Student: The target is the molybdopterin synthase sulfur carrier subunit from Prolixibacteraceae: MESTIQVTCFAGLKKYFAGELTLNLVLPTAYENVLEEMKRINPEATEILDSCRIAACQTFVPLKSLMTSDEPIFIVPPSSGG

The starting antibody Fv is: VH: QVQLVQSGAEVKKPGSSVKVSCKASGYTLSLVFTHWVRQAPGQGLEWIGYIDALRDYAEYNQKFKDKATITADESTNTAYMELSSLRSEDTAVYYCARGIFYIDYWGQGTLVTVSS VL: DIQMTQSPSTLSASVGDRVTITCSASSSVKYLHWYQQKPGKAPKLLIYTTTNLHSGVPARFSGSGSGTEFTLTISSLQPDDFATYYCHQHSFSSQTFGQGTKVEVK

Predicted starting complex, target first:
């Protein structure tokens, strides 16, 4: 049902969020809904979040795929310098 | 299973360049970053940079911005690093490695020797 | 860039000893990783995100710390553990390794 998800923010996302945060989400849910919840928490991050990928278990996951467990996840923005 | 296999050792003259390859197997190169790390004889590990193959761009340690060029070819599942204007102090073992936030697998290393 | 300083640089120890290696960061880091390297071989991941053992790493290895101070501990040194150990921090803008700690036979 509702689960506490450990989320690590990387790089430029730290301008908008603590390096780590927790979210409460009902699983299963699409990974993209993690980004939608983060936008709700800080709307100023909407543009950067729209460009982010999510990593779990050291690989990027498709945003429309289902998150079925409360595994730790990482939010990876595009590089600002490149 | 995850494996990174690098091209063989190179002996180069000062002022020349070298291109080291890193072929990935057991995973798709665009699903994770590929890093390059060097180790001069008797010295520690130095991070050079990484490539995000999906987005086709690389980030570099400032020290190596004018020395190294990191590229990838998704069709062959291979990453590359080219070193330019070689000097004797560029003599080192060069590793490719994979990971997003920590490196979990390493290539076997490629010795590049730069001598007159 | 965040500088990582390991202590000691070299450590002489015997099989069965408890070995402690320290990694100090010039500014706060969130997660620290540890690698083992034997001569002529690529490094191998031991511990990721400060405390987690990588698959196949013996339970005698442990990691701890936060902020600027991190520790790798080998509870009872084995012959296979004589090697050089590196700490590693990762940030989006930079990645740095400690200078290494060589653990050698006494």
């Amino acid at each position: 049902m509702e689960s506490t998800i450990q989320v690590t923010c990387f790089a430029g996302l730290k301008k908008y969020f603590a390096g780590e945060l927790t979210l409460n989400l009902v699983l299963p849910t699409a990974y993209e809904n993690v980004l939608e919840e983060m936008k709700r928490i800080n709307p100023e991050a909407t543009e950067i979040l729209d460009s982010c990928r999510i990593a779990a278990c050291q690989t990027f996951v498709p945003l429309k795929s289902l998150m079925t467990s409360d595994e730790p996840i990482f939010i990876v923005p595009p590089s600002s310098g490149g | 299973q995850v494996q990174l296999v690098q091209s063989g050792a190179e002996v180069k003259k000062p002022g020349s360049s070298v291109k080291v390859s890193c072929k990935a197997s057991g995973y798709t190169l665009s699903l994770v970053f590929t890093h390059w790390v060097r180790q001069a004889p008797g010295q520690g590990l130095e991070w050079i940079g990484y490539i995000d193959a999906l987005r086709d761009y690389a980030e570099y340690n400032q020290k190596f911005k004018d020395k190294a060029t990191i590229t990838a070819d998704e069709s062959t599942n291979t990453a590359y690093m080219e070193l330019s204007s070689l000097r004797s102090e560029d003599t080192a073992v060069y590793y490719c490695a994979r990971g997003i936030f920590y490196i979990d697998y390493w290539g076997q290393g490629t010795l590049v020797t730069v001598s007159s | 860039d965040i500088q990582m300083t390991q202590s000691p640089s070299t450590l002489s120890a015997s099989v069965g000893d408890r070995v402690t290696i320290t990694c100090s960061a010039s500014s706060s880091v969130k997660y620290l990783h540890w690698y083992q390297q034997k001569p002529g071989k690529a490094p191998k991941l031991l511990i990721y995100t400060t405390t987690n053992l990588h698959s196949g790493v013996p339970a005698r290895f442990s990691g701890s710390g936060s902020g600027t101070e991190f520790t790798l501990t080998i509870s009872s040194l084995q012959p296979d553990d004589f090697a050089t150990y590196y700490c590693h921090q990762h940030s989006f803008s930079s990645q740095t390794f400690g200078q290494g700690t060589k653990v050698e036979v006494k």

How does it sit?

Tutor: The structures and effects here all come from computational prediction, not measurement. Numbering is sequential along each chain; binder residues carry HC (heavy chain) or LC (light chain), and the rest are the target's.

In CDR-H3, HC I100 lies against A55, Q58, T59 and F60, while HC F101 covers F10, A55, F74 and V76. The backbones of HC F101 and HC Y102 hydrogen-bond to Q58. From CDR-H1, HC L31 and HC F33 meet F60. In CDR-H2, HC D52 forms a salt bridge with R53, which also has the like-charged HC R55 nearby. LC H90 and LC F92 rest on F10.

Student: What does HC D52Q do?

Tutor: It ranks far worse, with no reliable pose. Glutamine lacks the charge that pairs with R53, so that salt bridge probably helps anchor the antibody.

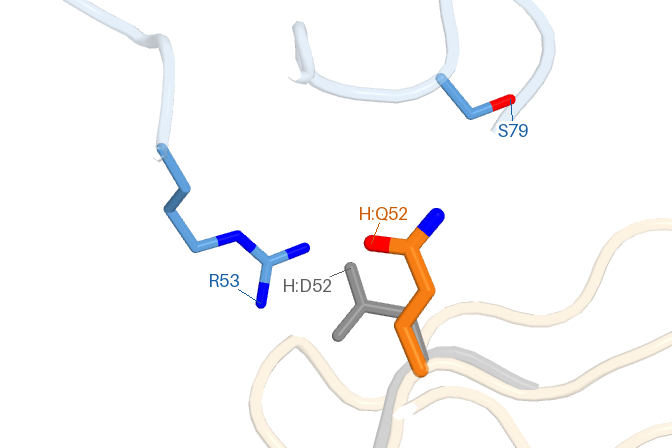
HC D52Q on the earlier pose near R53 and S79, with old side chains gray, new ones orange and target residues blue. Throughout, dashed lines are the polar contacts of just the one model drawn; the discussion ignores those that don't recur across predictions.

Student: And HC Y57G, HC I100W and LC K30F together?

Tutor: A far poorer predicted binder, again without a dependable pose. The original residues touch S79, the A55/Q58–F60 patch and E20, respectively. Tryptophan may crowd that patch, but the replacements cannot be separated.

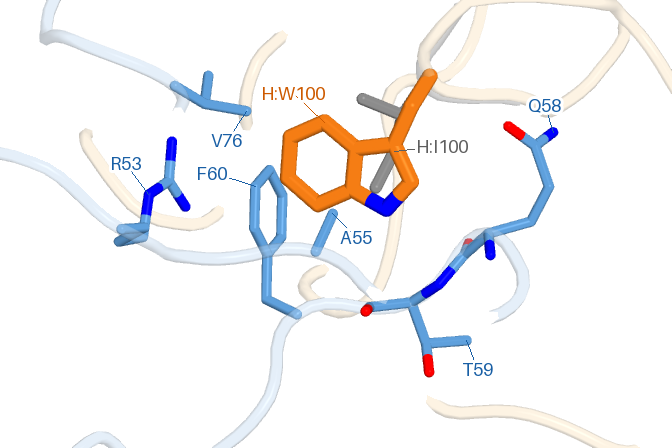
HC I100W on the earlier pose, with R53, A55, Q58, T59, F60 and V76.

Student: What about HC D104E in CDR-H3?

Tutor: It ranks about the same. Either acid only grazes Q58, so the extra length seems unimportant. We keep the starting design.

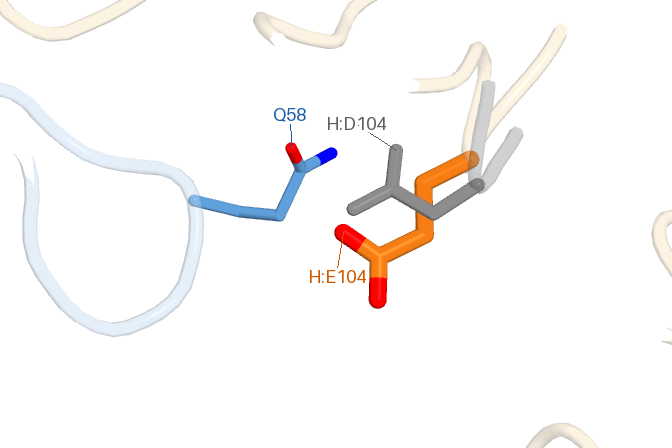
HC D104E beside Q58.

Student: How do HC V32L, HC Y57N and HC Y102L fare?

Tutor: This mutant ranks worse. HC L32 stays peripheral, HC N57 hydrogen-bonds to S79 where tyrosine leaned on it, and HC L102 keeps its Q58 contacts. However, HC F101 loses its backbone bond to Q58, a possible cause.

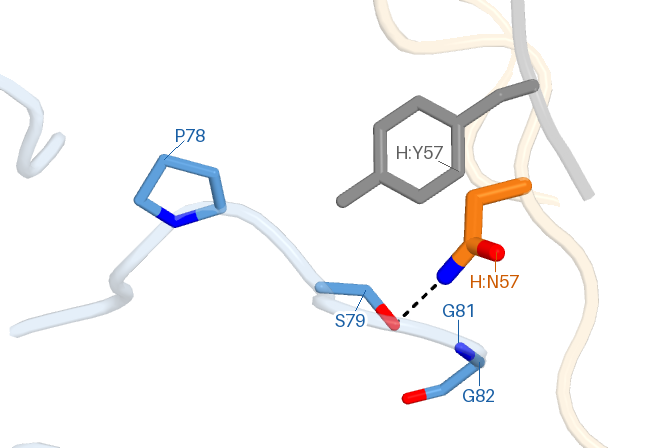
HC Y57N with P78, S79, G81 and G82.

Student: Suppose we combine HC V32T, HC F33Y and HC Y57K?

Tutor: The ranking hardly moves. The new hydroxyls bond to Q58's backbone (HC T32) and R53 (HC Y33), and the ring stays on F60, while HC K57 only brushes S79. Added hydrogen bonds need not pay, perhaps because they replace bonds to water.

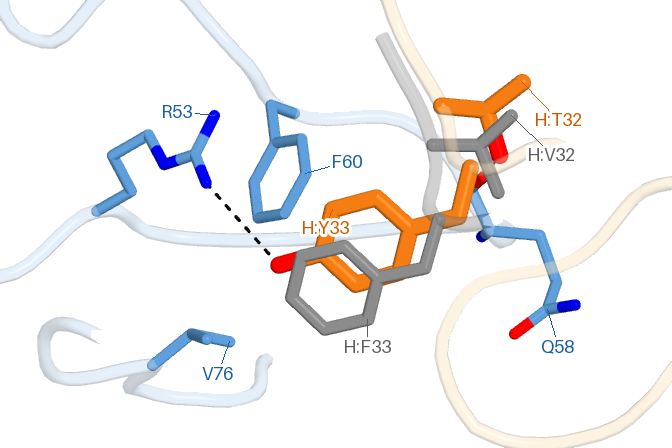
HC F33Y and HC V32T with R53, Q58, F60 and V76.

Student: What happens with HC L54F and LC Y31W?

Tutor: The pair ranks better and becomes the best design so far. HC F54 settles against R53, which leucine hardly reached. LC W31, in CDR-L1, lies on F74, where tyrosine only skimmed T8 and E20. Broad rings suit both arginine and aromatic surfaces, so either could contribute.

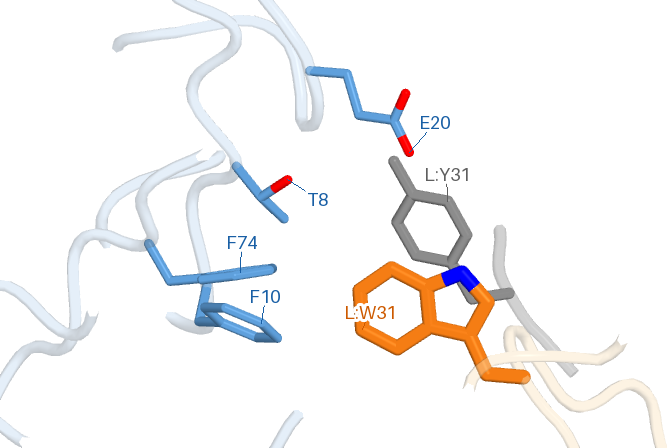
LC Y31W with T8, F10, E20 and F74.

Student: And adding LC S91L in CDR-L3?

Tutor: That gives a better predicted binder, and we carry it forward. Neither side chain touches the target consistently here, so the contacts leave the gain unexplained.

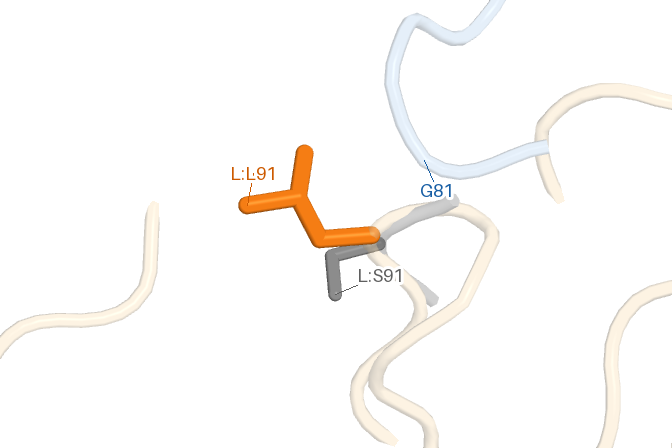
LC S91L with G81.

Student: What does HC L31M bring?

Tutor: It ranks level with the best design so far. Methionine adds contact with T59 and keeps the backbone-to-backbone bond with F60, which needs no particular side chain. Leucine stays.

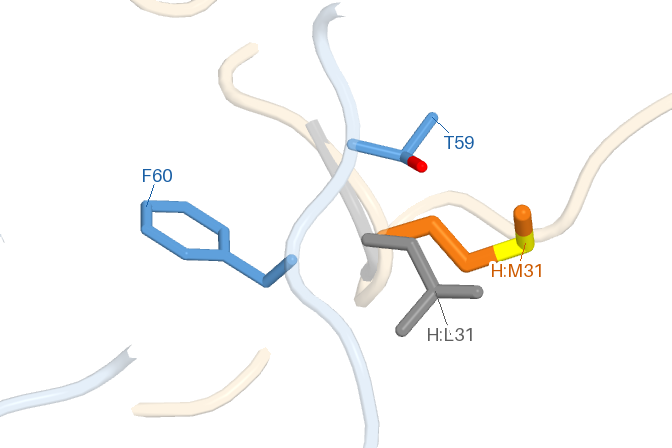
HC L31M beside T59 and F60.

Student: How about HC F33L, HC G99E and LC K30N?

Tutor: Together they rank far worse and yield no trustworthy pose. They remove the ring on F60, put an acid where glycine skirts Q58, and give up the salt bridge that LC K30 now makes with E20. Any could be responsible.

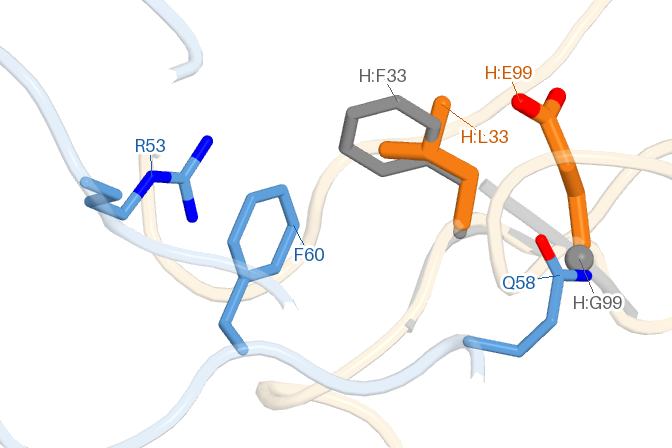
HC F33L and HC G99E on the earlier pose, with R53, Q58 and F60.

Student: And HC D52G with HC F54L?

Tutor: This is a far poorer predicted binder, in a different pose. HC G52 has no lasting contact, and position 54 moves from R53 to V76, P77 and P78. Since the starting design accommodates leucine there, the lost salt bridge is the likelier cause.

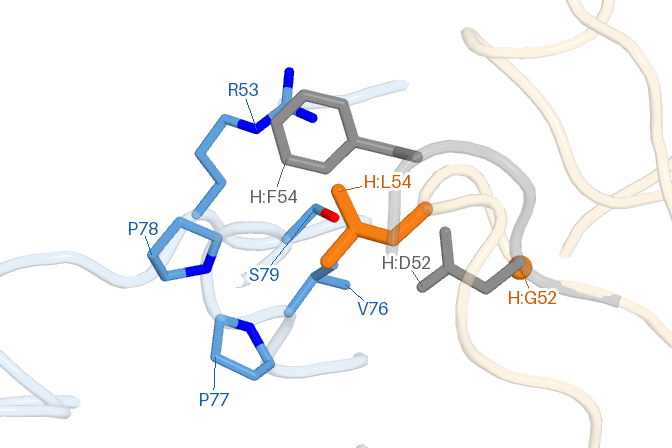
HC F54L and HC D52G, with the old binder overlaid on the new pose, near R53, V76, P77, P78 and S79.

Student: What about HC I100Y alone?

Tutor: It ranks far worse, and its placement is uncertain. Isoleucine fits against Q58, T59 and F60. Together with the earlier tryptophan mutant, this suggests that large rings fit poorly there.

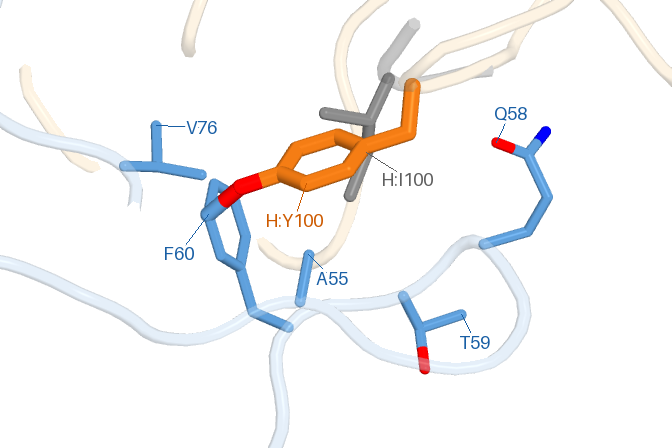
HC I100Y with A55, Q58, T59, F60 and V76.

Student: How do HC R55K, HC Y57K and LC T51S compare?

Tutor: They rank about the same. HC K55 loses arginine's contact with P78 and still puts positive charge near R53. HC K57 gives up tyrosine's current contact with G82, and LC position 51 stays clear of the target. Those lost contacts look dispensable.

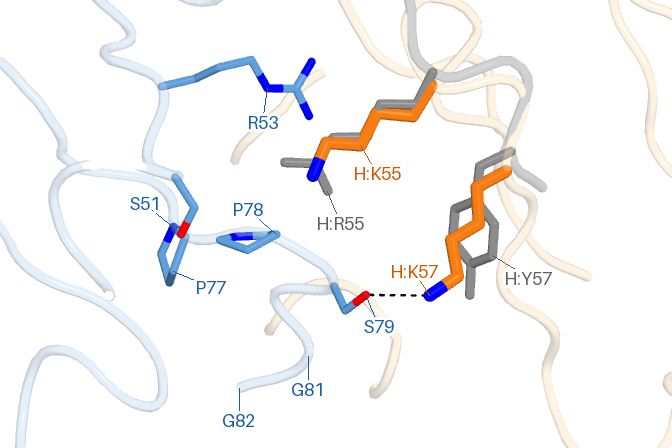
HC R55K and HC Y57K with S51, R53, P77, P78, S79, G81 and G82.

Student: What does HC V32F do?

Tutor: It makes a poorer predicted binder. Valine barely reaches Q58 and F60; phenylalanine presses on T59, and HC D104 loses a hydrogen bond it has acquired with Q58. Despite new contacts elsewhere, the bulk may disturb the fit.

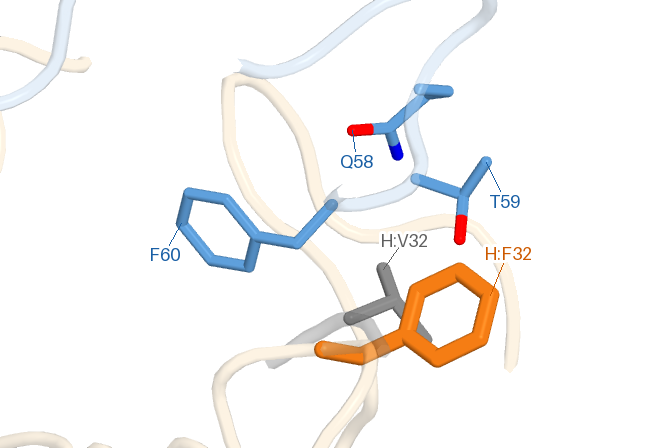
HC V32F with Q58, T59 and F60.

Student: And HC F33L with HC Y102Q?

Tutor: That mutant ranks far worse. Both residues keep their partners, F60 and Q58 respectively, but the pose shifts and HC F101 leaves V76. Both mutants carrying HC F33L fare badly, which suggests the ring matters, though neither isolates it.

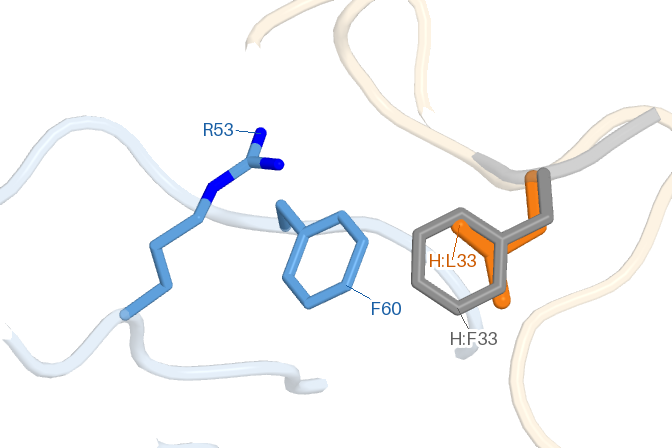
HC F33L beside R53 and F60.

Student: What about HC Y102H?

Tutor: The ranking is essentially unchanged. Histidine preserves the backbone bond and packing with Q58, so a smaller ring apparently suffices. Tyrosine stays.

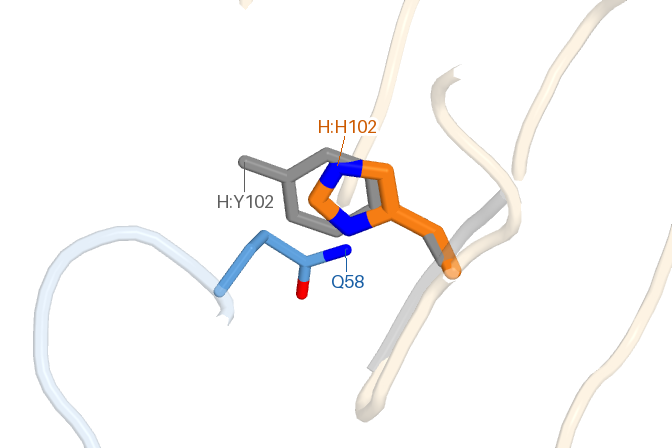
HC Y102H beside Q58.

Student: And HC Y57F with HC D104A?

Tutor: An equally good predicted binder, roughly. The G82 contact and the aspartate's bond to Q58 both disappear, so neither seems essential. Losing that bond is therefore a weak explanation for the HC V32F result.

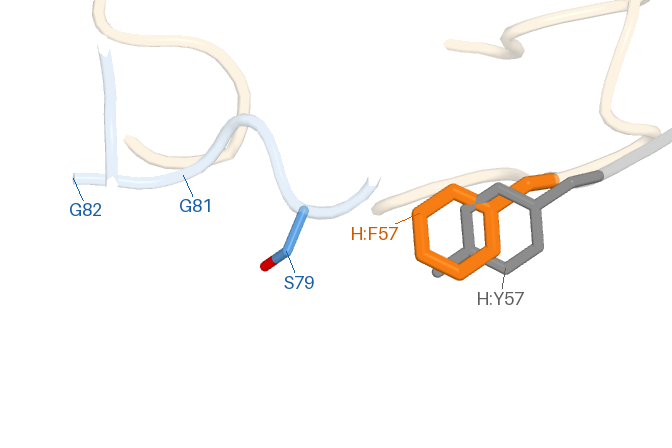
HC Y57F with S79, G81 and G82.

Student: How do HC V32Q and HC D52W turn out?

Tutor: They rank far worse. HC Q32 gains a bond to Q58's backbone, while HC W52 trades the R53 salt bridge for F10, F60 and V76. The pose shifts, separating HC L31 from F60's backbone and HC F101 from F10. Hydrophobic contact seems no substitute for the charge pair.

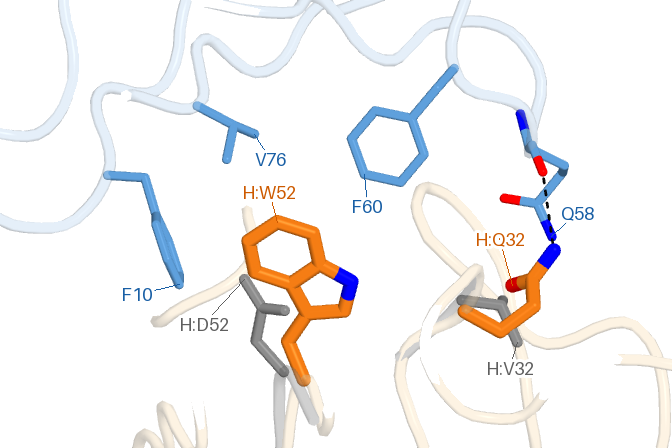
HC D52W and HC V32Q, with the old binder overlaid on the new pose, near F10, Q58, F60 and V76.

Student: What about HC L29I, HC Y57K and LC Q95N?

Tutor: This mutant ranks better, and we keep it. None of the new residues holds a steady target contact, and HC K57 drops the one with G82. LC F92 takes over V76 from HC F101, so the benefit may be indirect; no single replacement can claim it.

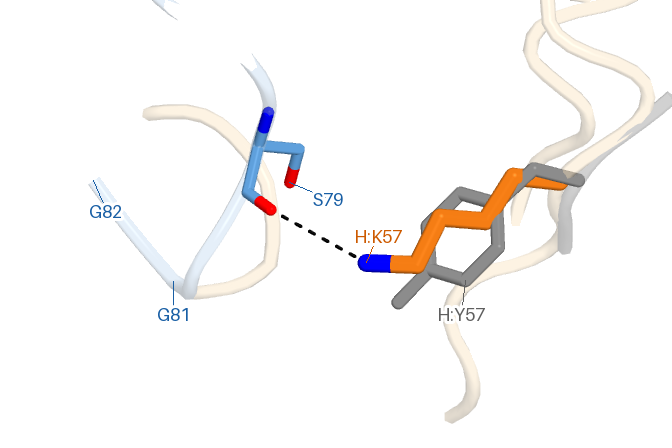
HC Y57K with S79, G81 and G82.

Student: Which design is best overall?

Tutor: That one, carrying HC L29I, L54F and Y57K with LC Y31W, S91L and Q95N. It ranks far better than the start, and its interface is confidently predicted. Its sequence is: VH: QVQLVQSGAEVKKPGSSVKVSCKASGYTISLVFTHWVRQAPGQGLEWIGYIDAFRDKAEYNQKFKDKATITADESTNTAYMELSSLRSEDTAVYYCARGIFYIDYWGQGTLVTVSS VL: DIQMTQSPSTLSASVGDRVTITCSASSSVKWLHWYQQKPGKAPKLLIYTTTNLHSGVPARFSGSGSGTEFTLTISSLQPDDFATYYCHQHLFSSNTFGQGTKVEVK

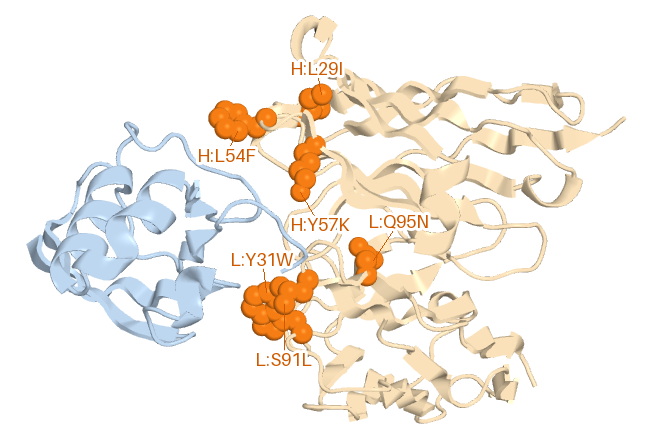
The final complex, with the target pale blue, the binder pale orange and changed side chains as orange spheres.

Student: So what does this target want from a binder?

Tutor: The predictions favor aspartate at HC 52 to pair with R53, probably helped by a ring at HC 54. Around Q58–F60, they favor isoleucine at HC 100, an aromatic at HC 33, and backbone hydrogen bonds from HC 31, 101 and 102. The hydrophobic face of F10, F74 and V76 takes nonpolar partners: HC F101, LC W31, LC F92 and LC L91, which reaches F10 in the final model. LC K30 complements E20, while HC 57 and HC 104 appear tolerant.

The predictions argue against removing the acid at HC 52, putting large rings at HC 100 or HC 32 and, less certainly, shrinking HC 33 to leucine.